Side-chain changes in a minibinder against a STAS/SEC14 domain-containing protein

The target, a STAS/SEC14 domain-containing protein from Steroidobacteraceae, or possibly one domain of it: MSESNQSQVAVNLTDSLIVARVRGCPTEAVLQKCQAEVLSLVRESGIRKVLYDALEMEPPPVSIPWAQRALDEQLIDVKLRRAIVVPNTKLAFLARLAFGDGDYRVFYEDKLAAMGWLAEENV

The starting binder, 70 residues long: QDQESAKSVEEYIEDLLEIIEDFIKFFSEILKKIAEAGGSIGGIEKAIKRLKWFLKRVRRELKELKRRAQ

Here is the predicted structure of the unmutated complex.
């Protein structure tokens, strides 16, 4: 549950993973906020498993996956394992463009499968 | 099964084409800004790096699409 009254970005820590939900069409500012909040929780908890809930995300322009790529290039001593839950193939491609060769997996609508995959390994 | 694959493949092709078109527009704007700024070597190198990364990703997605169509 987000601490704010409303949020395009909601990042929360559960018992075993960080859940980041993004709604609507993300901007570069939304990506920066989401990444900063995720990294803050990683630092505080040691948990490096992240579930990205993109089920209510609208497909952004290609510049947005590139911005996420640039944010990830700044991660030197942090290794995240990401499950990305998307509603369609367009968002699946955009996620793959953003995360490339990283440690991630895309799931179509199946949040339970994503959580199961994250639970298979400790980070 | 084949009908579901064809429908999924067709949607994937259309999604990929839209993303490629969006990238062409994005890259065209980058090139315009570089040209307006005098065509710096650093700007051109950065643009080429972005193009190579995008094309590498598209190639991987096309290989996956080809595998699904088999």
């Amino acid at each position: 549950m987000s601490e704010s009254n409303q949020s395009q970005v909601a990042v929360n820590l559960t018992d075993s993973l960080i859940v980041a939900r993004v709604r609507g069409c993300p901007t570069e500012a939304v990506l920066q906020k989401c990444q900063a909040e995720v990294l803050s929780l990683v630092r505080e908890s040691g948990i490096r498993k992240v579930l990205y809930d993109a089920l209510e995300m609208e497909p952004p322009p290609v510049s947005i996956p590139w911005a996420q790529r640039a944010l990830d290039e700044q991660l030197i001593d942090v290794k995240l394992r990401r499950a990305i839950v998307v509603p369609n193939t367009k968002l699946a491609f955009l996620a793959r463009l953003a995360f490339g060769d990283g440690d991630y997996r895309v799931f179509y609508e199946d949040k339970l499968a994503a959580m199961g995959w994250l639970a298979e390994e400790n980070v | 099964q084949d009908q579901e694959s064809a429908k999924s493949v067709e949607e994937y092709i259309e999604d990929l084409l839209e993303i490629i078109e969006d990238f062409i527009k994005f890259f065209s704007e980058i090139l315009k800004k570089i040209a307006e700024a005098g065509g710096s070597i650093g700007g051109i190198e950065k643009a080429i790096k972005r193009l190579k990364w995008f094309l590498k990703r598209v190639r991987r997605e096309l290989k996956e699409l080809k595998r699904r169509a088999q």

The binder lays two helices across a largely helical face of the target. There the target offers nonpolar surface at V62, W66, F93 and L97, along with polar T89 and charged K90, R69, R96 and D101. Nothing here is measured in a lab: structures and outcomes alike are computed. Each variant is built on and compared with the template, meaning the best design so far.

1. What happens when R60D turns a positive charge on the binder's second helix into a negative one? Prediction: The variant ranks far worse. In the template, R60 forms a salt bridge with target D101, whereas the variant cannot be placed on the target with confidence. Aspartate would remove that attraction and bring a like charge toward D101, which is a plausible cause. R60 stays.

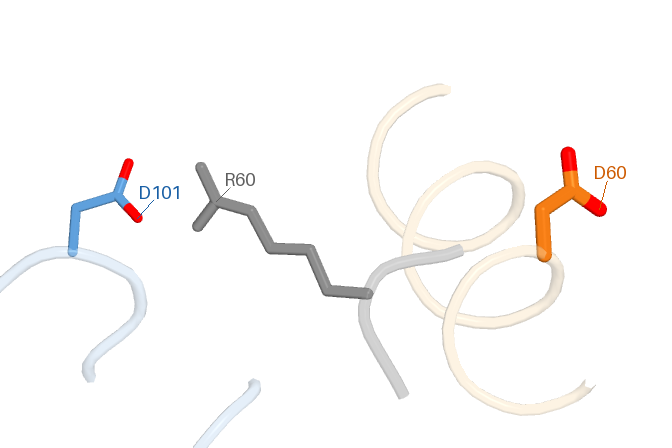
R60D is overlaid on the template's pose near target D101, with the old side chain gray, the new one orange and target residues blue. In every panel, a dashed line is a polar contact in that particular model; some don't hold up in repeat predictions, and the text doesn't count them.

2. How does E61D, next door on the same helix, fare when it keeps the charge and shortens the side chain by one carbon? Prediction: It is expected to reduce affinity sharply. Binder E61 lies against target F93 and pairs with target R96, while the variant has no reliable pose. The length of glutamate may be needed to reach both partners, and the template keeps it.

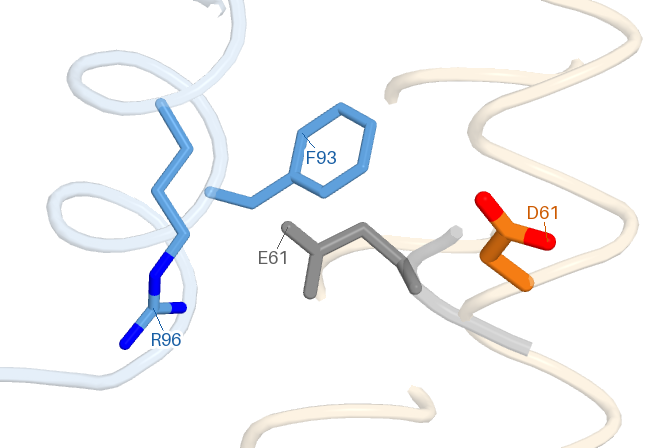
E61D is laid onto the template's pose beside target F93 and R96.

3. On the first helix, what does D15L do by exchanging an acid for a nonpolar side chain? Prediction: The modelled interface deteriorates. Binder D15 rests against target T89 and K90, hydrogen bonding to T89 and to the backbone of K90. A leucine side chain can make neither bond, and the variant's placement is too uncertain to show whether it offers anything in return. The change is dropped.

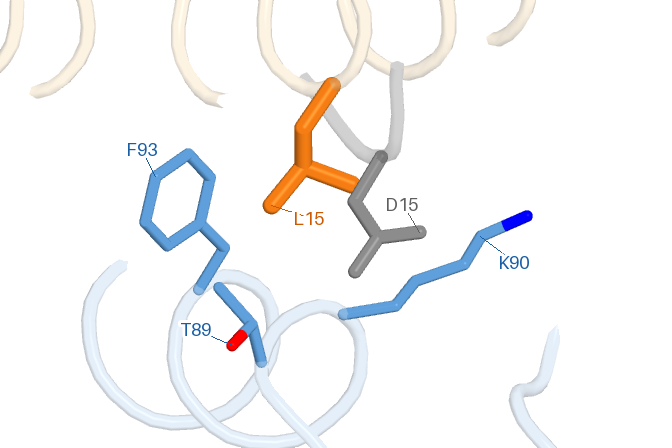
D15L is shown with target T89, K90 and F93.

4. And what of D15I, which puts leucine's isomer in the same place? Prediction: This variant ranks far better and becomes the template. I15 gives up the aspartate's hydrogen bonds, but still touches target T89 and K90 and now reaches F93. Nonpolar character alone cannot explain the gain, since leucine has it too. Isoleucine branches closer to the backbone, and that shape probably fits this patch more closely.

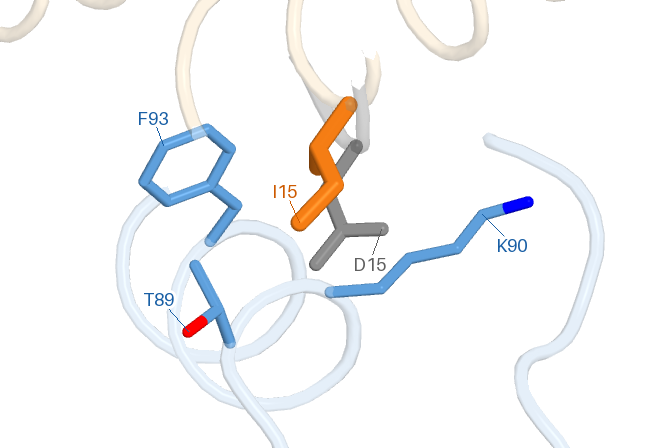
D15I is shown with target T89, K90 and F93.

5. What follows from combining D22N and F23Y on the first helix with R60L on the second? Prediction: Together they are predicted to be very damaging. In the template, D22 touches target P61 and V62 and hydrogen bonds to the V62 backbone, F23 leans on V62, and R60 pairs with target D101. No dependable arrangement emerges for the variant. Losing the salt bridge is a reasonable suspect, but the three effects cannot be separated, and none of the changes is kept.

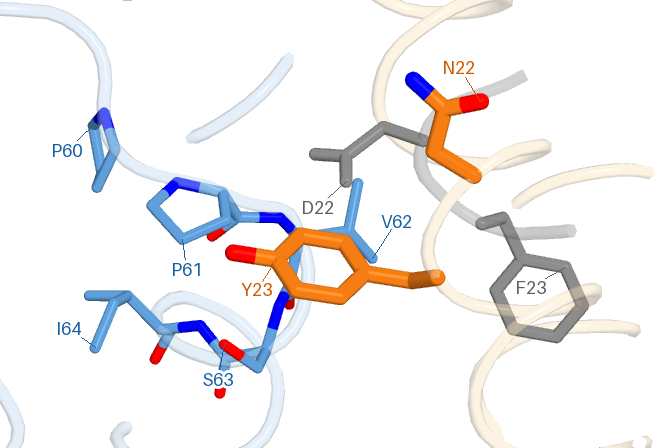
D22N and F23Y are overlaid on the template's pose near target P60, P61, V62, S63 and I64.

6. Does it matter if R50L replaces an arginine on the second helix with leucine? Prediction: The change is expected to enhance affinity, and it is carried forward. Both side chains contact target W66, but leucine may be the better partner for that broad aromatic ring. Other contacts adjust as well. Binder F54 gains target V62, and binder R57 trades its contact with R96 for a hydrogen bond to the target's L97 backbone. The gain comes even though binder K49 moves near the like-charged target R69.

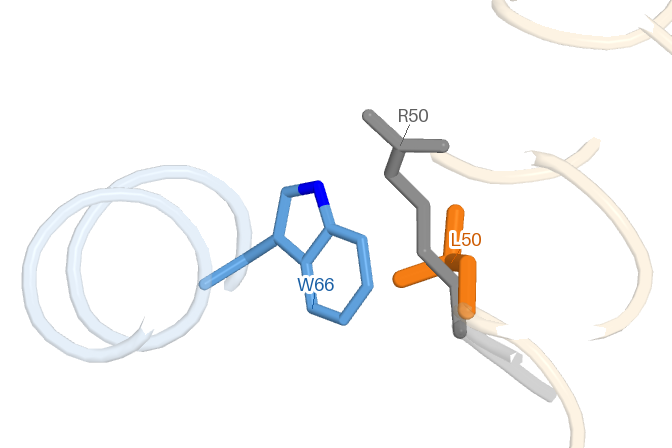
R50L appears beside target W66.

7. What is the effect of A37S, which adds a hydroxyl group on the first helix? Prediction: The ranking is essentially unchanged. Neither alanine nor serine makes a lasting contact with the target here, so the interface presumably has little to gain or lose. The template retains A37.

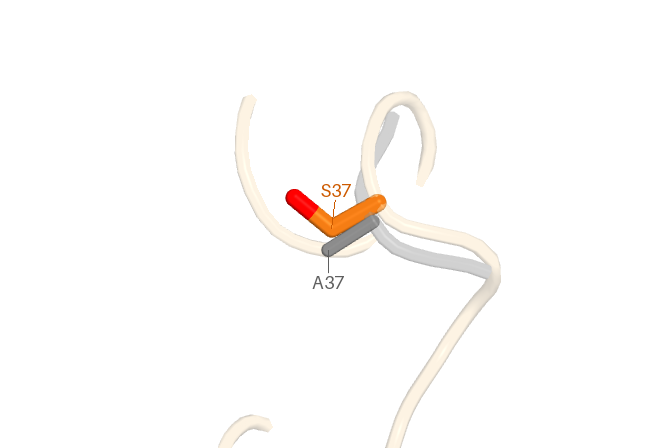
A37S is shown with no target residue close enough to draw.

8. How does the second helix respond to W53Q, an amide in place of an aromatic ring? Prediction: The modelled interface deteriorates severely. Binder W53 spans target V62, P65, W66, R69 and L97, and hydrogen bonds to the L97 backbone. Q53 keeps only W66 and R69, while on the other helix binder Y12 and I15 lose touch with target F93. Glutamine seems too small and polar to tie these parts of the site together, so W53 stays.

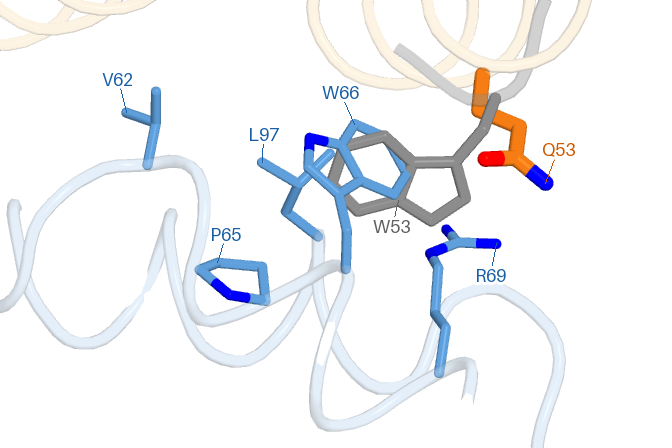
W53Q is shown among target V62, P65, W66, R69 and L97.

9. What about W53K, which puts a long, positively charged side chain there? Prediction: It is predicted to diminish binding greatly. K53 touches target W66 and forms a salt bridge with E73, but sits near the positive R69 and lacks tryptophan's contacts with V62, P65 and L97. A new charge pair apparently cannot make up for the ring's broad coverage and its hydrogen bond. The template is unchanged.

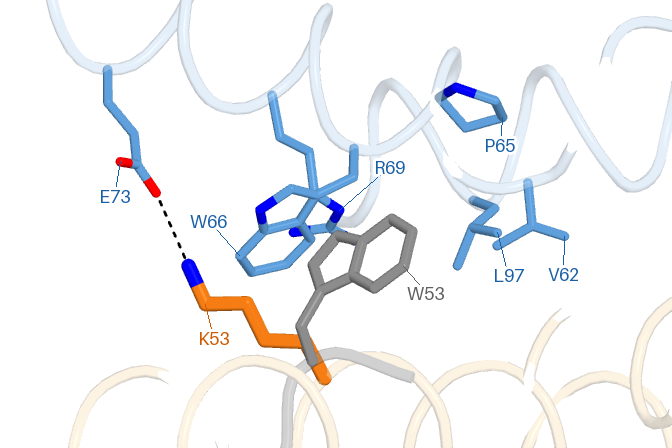
W53K is shown among target V62, P65, W66, R69, E73 and L97.

10. What comes of making A6P and K7V in the binder's N-terminal loop together with K46E on the second helix? Prediction: The variant ranks better, and all three changes enter the template. Where A6 has no stable contact, P6 meets target Y108, and V7 settles against target T89, which K7 only grazes. Position 46 just brushes target W66 before and after. The binder's tip also gains hydrogen bonds, from the Q1 backbone to target R105 and from D2 to the backbone of target V106. This suggests that the loop is better seated along the target's strand, although no single change can take the credit.

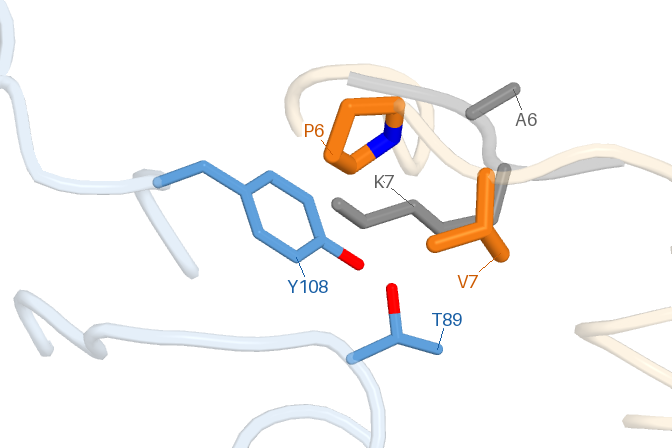
A6P and K7V appear with target T89 and Y108.

11. What does E46W do by placing a bulky ring on the second helix? Prediction: It is predicted to be highly damaging. E46 only skims target W66, and W46 finds no steady partner at all. The binder shifts on the target, with its F23 gaining V62 and L97 while its first three residues lose hydrogen bonds to target R105 and V106. The cost may lie in that rearrangement, though the local contacts do not explain what triggers it. E46 remains.

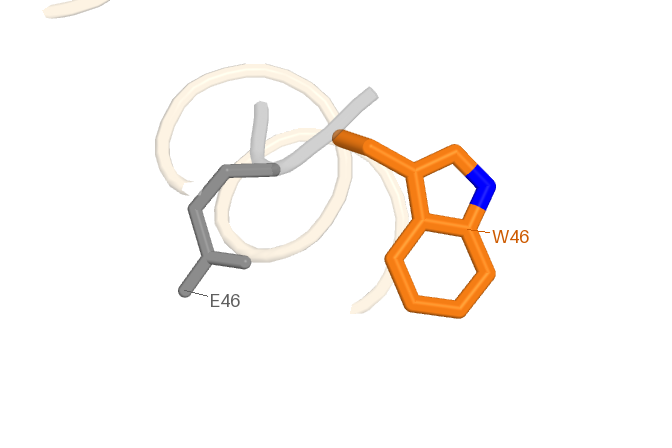
E46W is shown with the template laid onto the variant's pose and no target residue near enough to draw.

12. How does R57Y, a ring in place of a charge on the second helix, compare? Prediction: It ranks about level with the template. R57 touches target L97, and Y57 keeps that contact while adding F93, R96 and a hydrogen bond to the F93 backbone. Elsewhere, binder I19 exchanges target K90 for L94, and binder F54 loses V62. Extra contacts at one position need not improve the whole, and the change is not adopted.

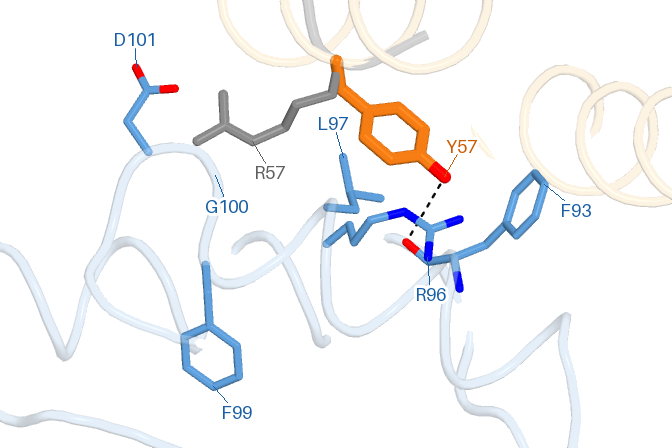
R57Y is shown with target F93, R96, L97, F99, G100 and D101.

13. What happens when E18D shortens an acid on the first helix? Prediction: The change is predicted to be tolerated, with no clear gain. Both glutamate and aspartate form a salt bridge with target K90, whose flexible side chain can perhaps accommodate either length. The same substitution thus has very different effects at binder positions 18 and 61. The template keeps E18.

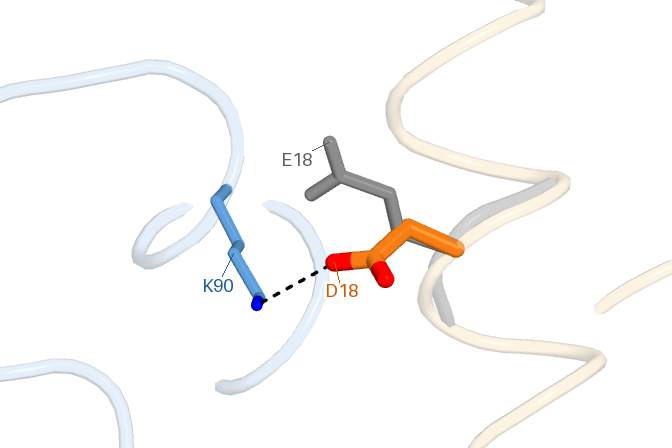
E18D appears beside target K90.

14. Back on the second helix, how does E46F fare? Prediction: The modelled interface holds roughly steady. F46 lies against target W66, which E46 scarcely reaches, yet the added contact brings no advantage and the change is not kept. The result with tryptophan therefore does not extend to every aromatic ring at this position, and size or shape may make the difference.

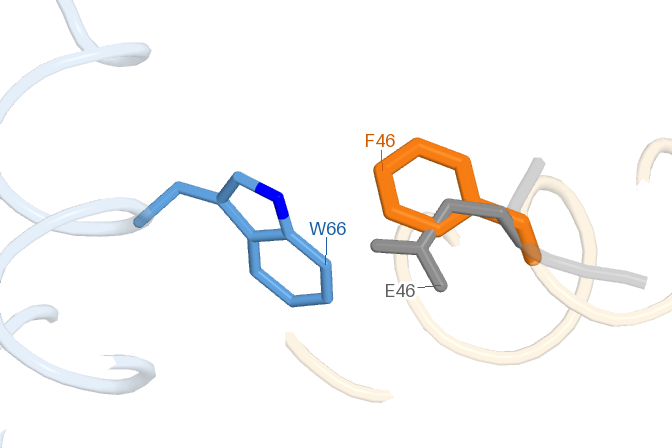
E46F appears beside target W66.

15. What is the joint effect of Y12I and F26H on the first helix and F54Y on the second? Prediction: They are expected to reduce affinity substantially. In the template, Y12 contacts target F93, F26 covers target S63 and W66, and F54 meets target V62 and L97. The variant yields no trustworthy pose. Removing one ring and making two others more polar could disrupt this nonpolar packing, but the share of each change is unknown. All three are discarded.

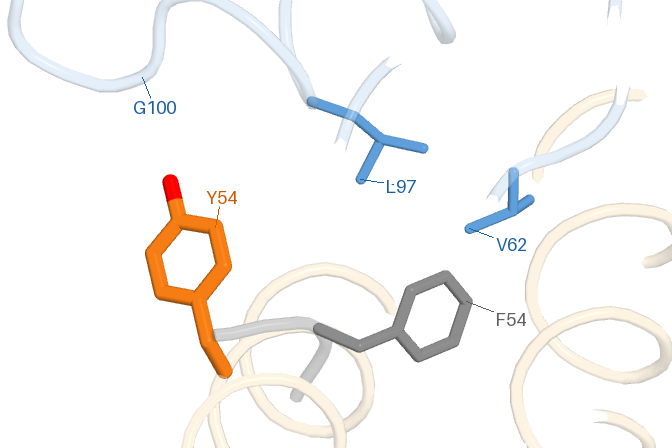
F54Y is overlaid on the template's pose near target V62, L97 and G100.

16. What if R60G removes the side chain from this second-helix position altogether? Prediction: The variant ranks far worse, and R60 stays. The salt bridge to target D101 disappears, and G60 makes no lasting contact in its place. Binder I15 also loses target F93, and binder Q1 loses its bond to R105. Glycine may loosen the helix too, but the missing charge pair is common to every variant at this position and offers the simplest explanation.

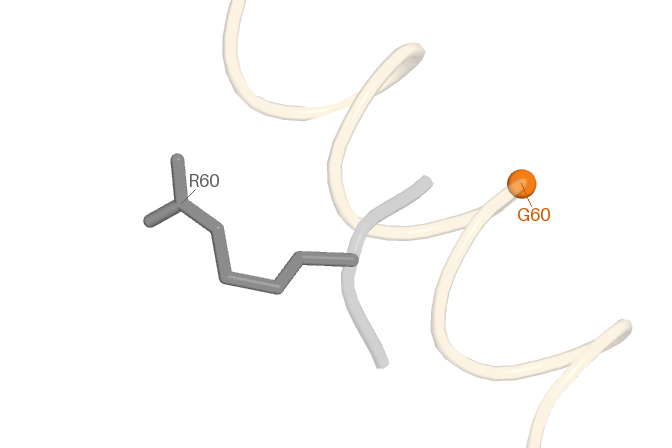
R60G is shown with the template laid onto the variant's pose and no target residue within drawing range.

The best design overall is variant 10, which carries A6P, K7V, D15I, K46E and R50L and ranks far better than the start.

Its sequence: QDQESPVSVEEYIEILLEIIEDFIKFFSEILKKIAEAGGSIGGIEEAIKLLKWFLKRVRRELKELKRRAQ

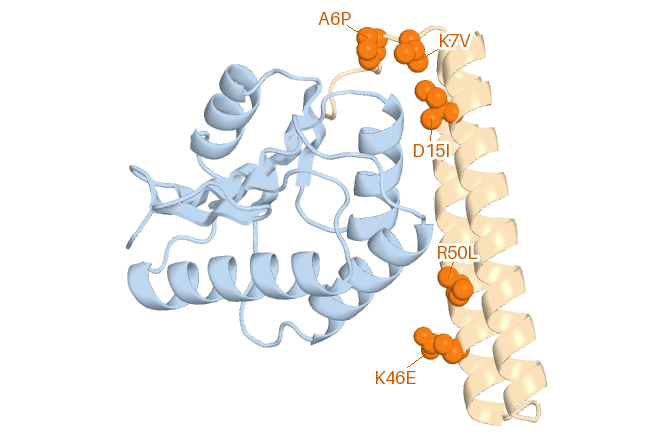
The whole final complex is shown with the target pale blue, the binder pale orange and the side chains that differ from the start as orange spheres.

What, then, does this target want from a binder? The predictions favor nonpolar side chains of particular shapes: isoleucine at binder position 15 against target T89, K90 and F93, leucine at 50 against W66, and tryptophan at 53 reaching from V62 and W66 to L97. Around these they favor matched charges, with arginine at 60 for target D101, glutamate at 61 for R96, and either acid at 18 for K90. They also favor an N-terminal loop lying along target R105 to Y108, as seen with binder P6, V7 and E46, a set tested only together. Support for keeping binder Y12, F26 and F54 is likewise collective.

The changes to avoid, on these predictions, are leucine at 15, glutamine or lysine at 53, tryptophan at 46, a shorter acid at 61 and loss of the arginine at 60. Adding contacts through phenylalanine at 46 or tyrosine at 57 is expected to leave affinity about where it is.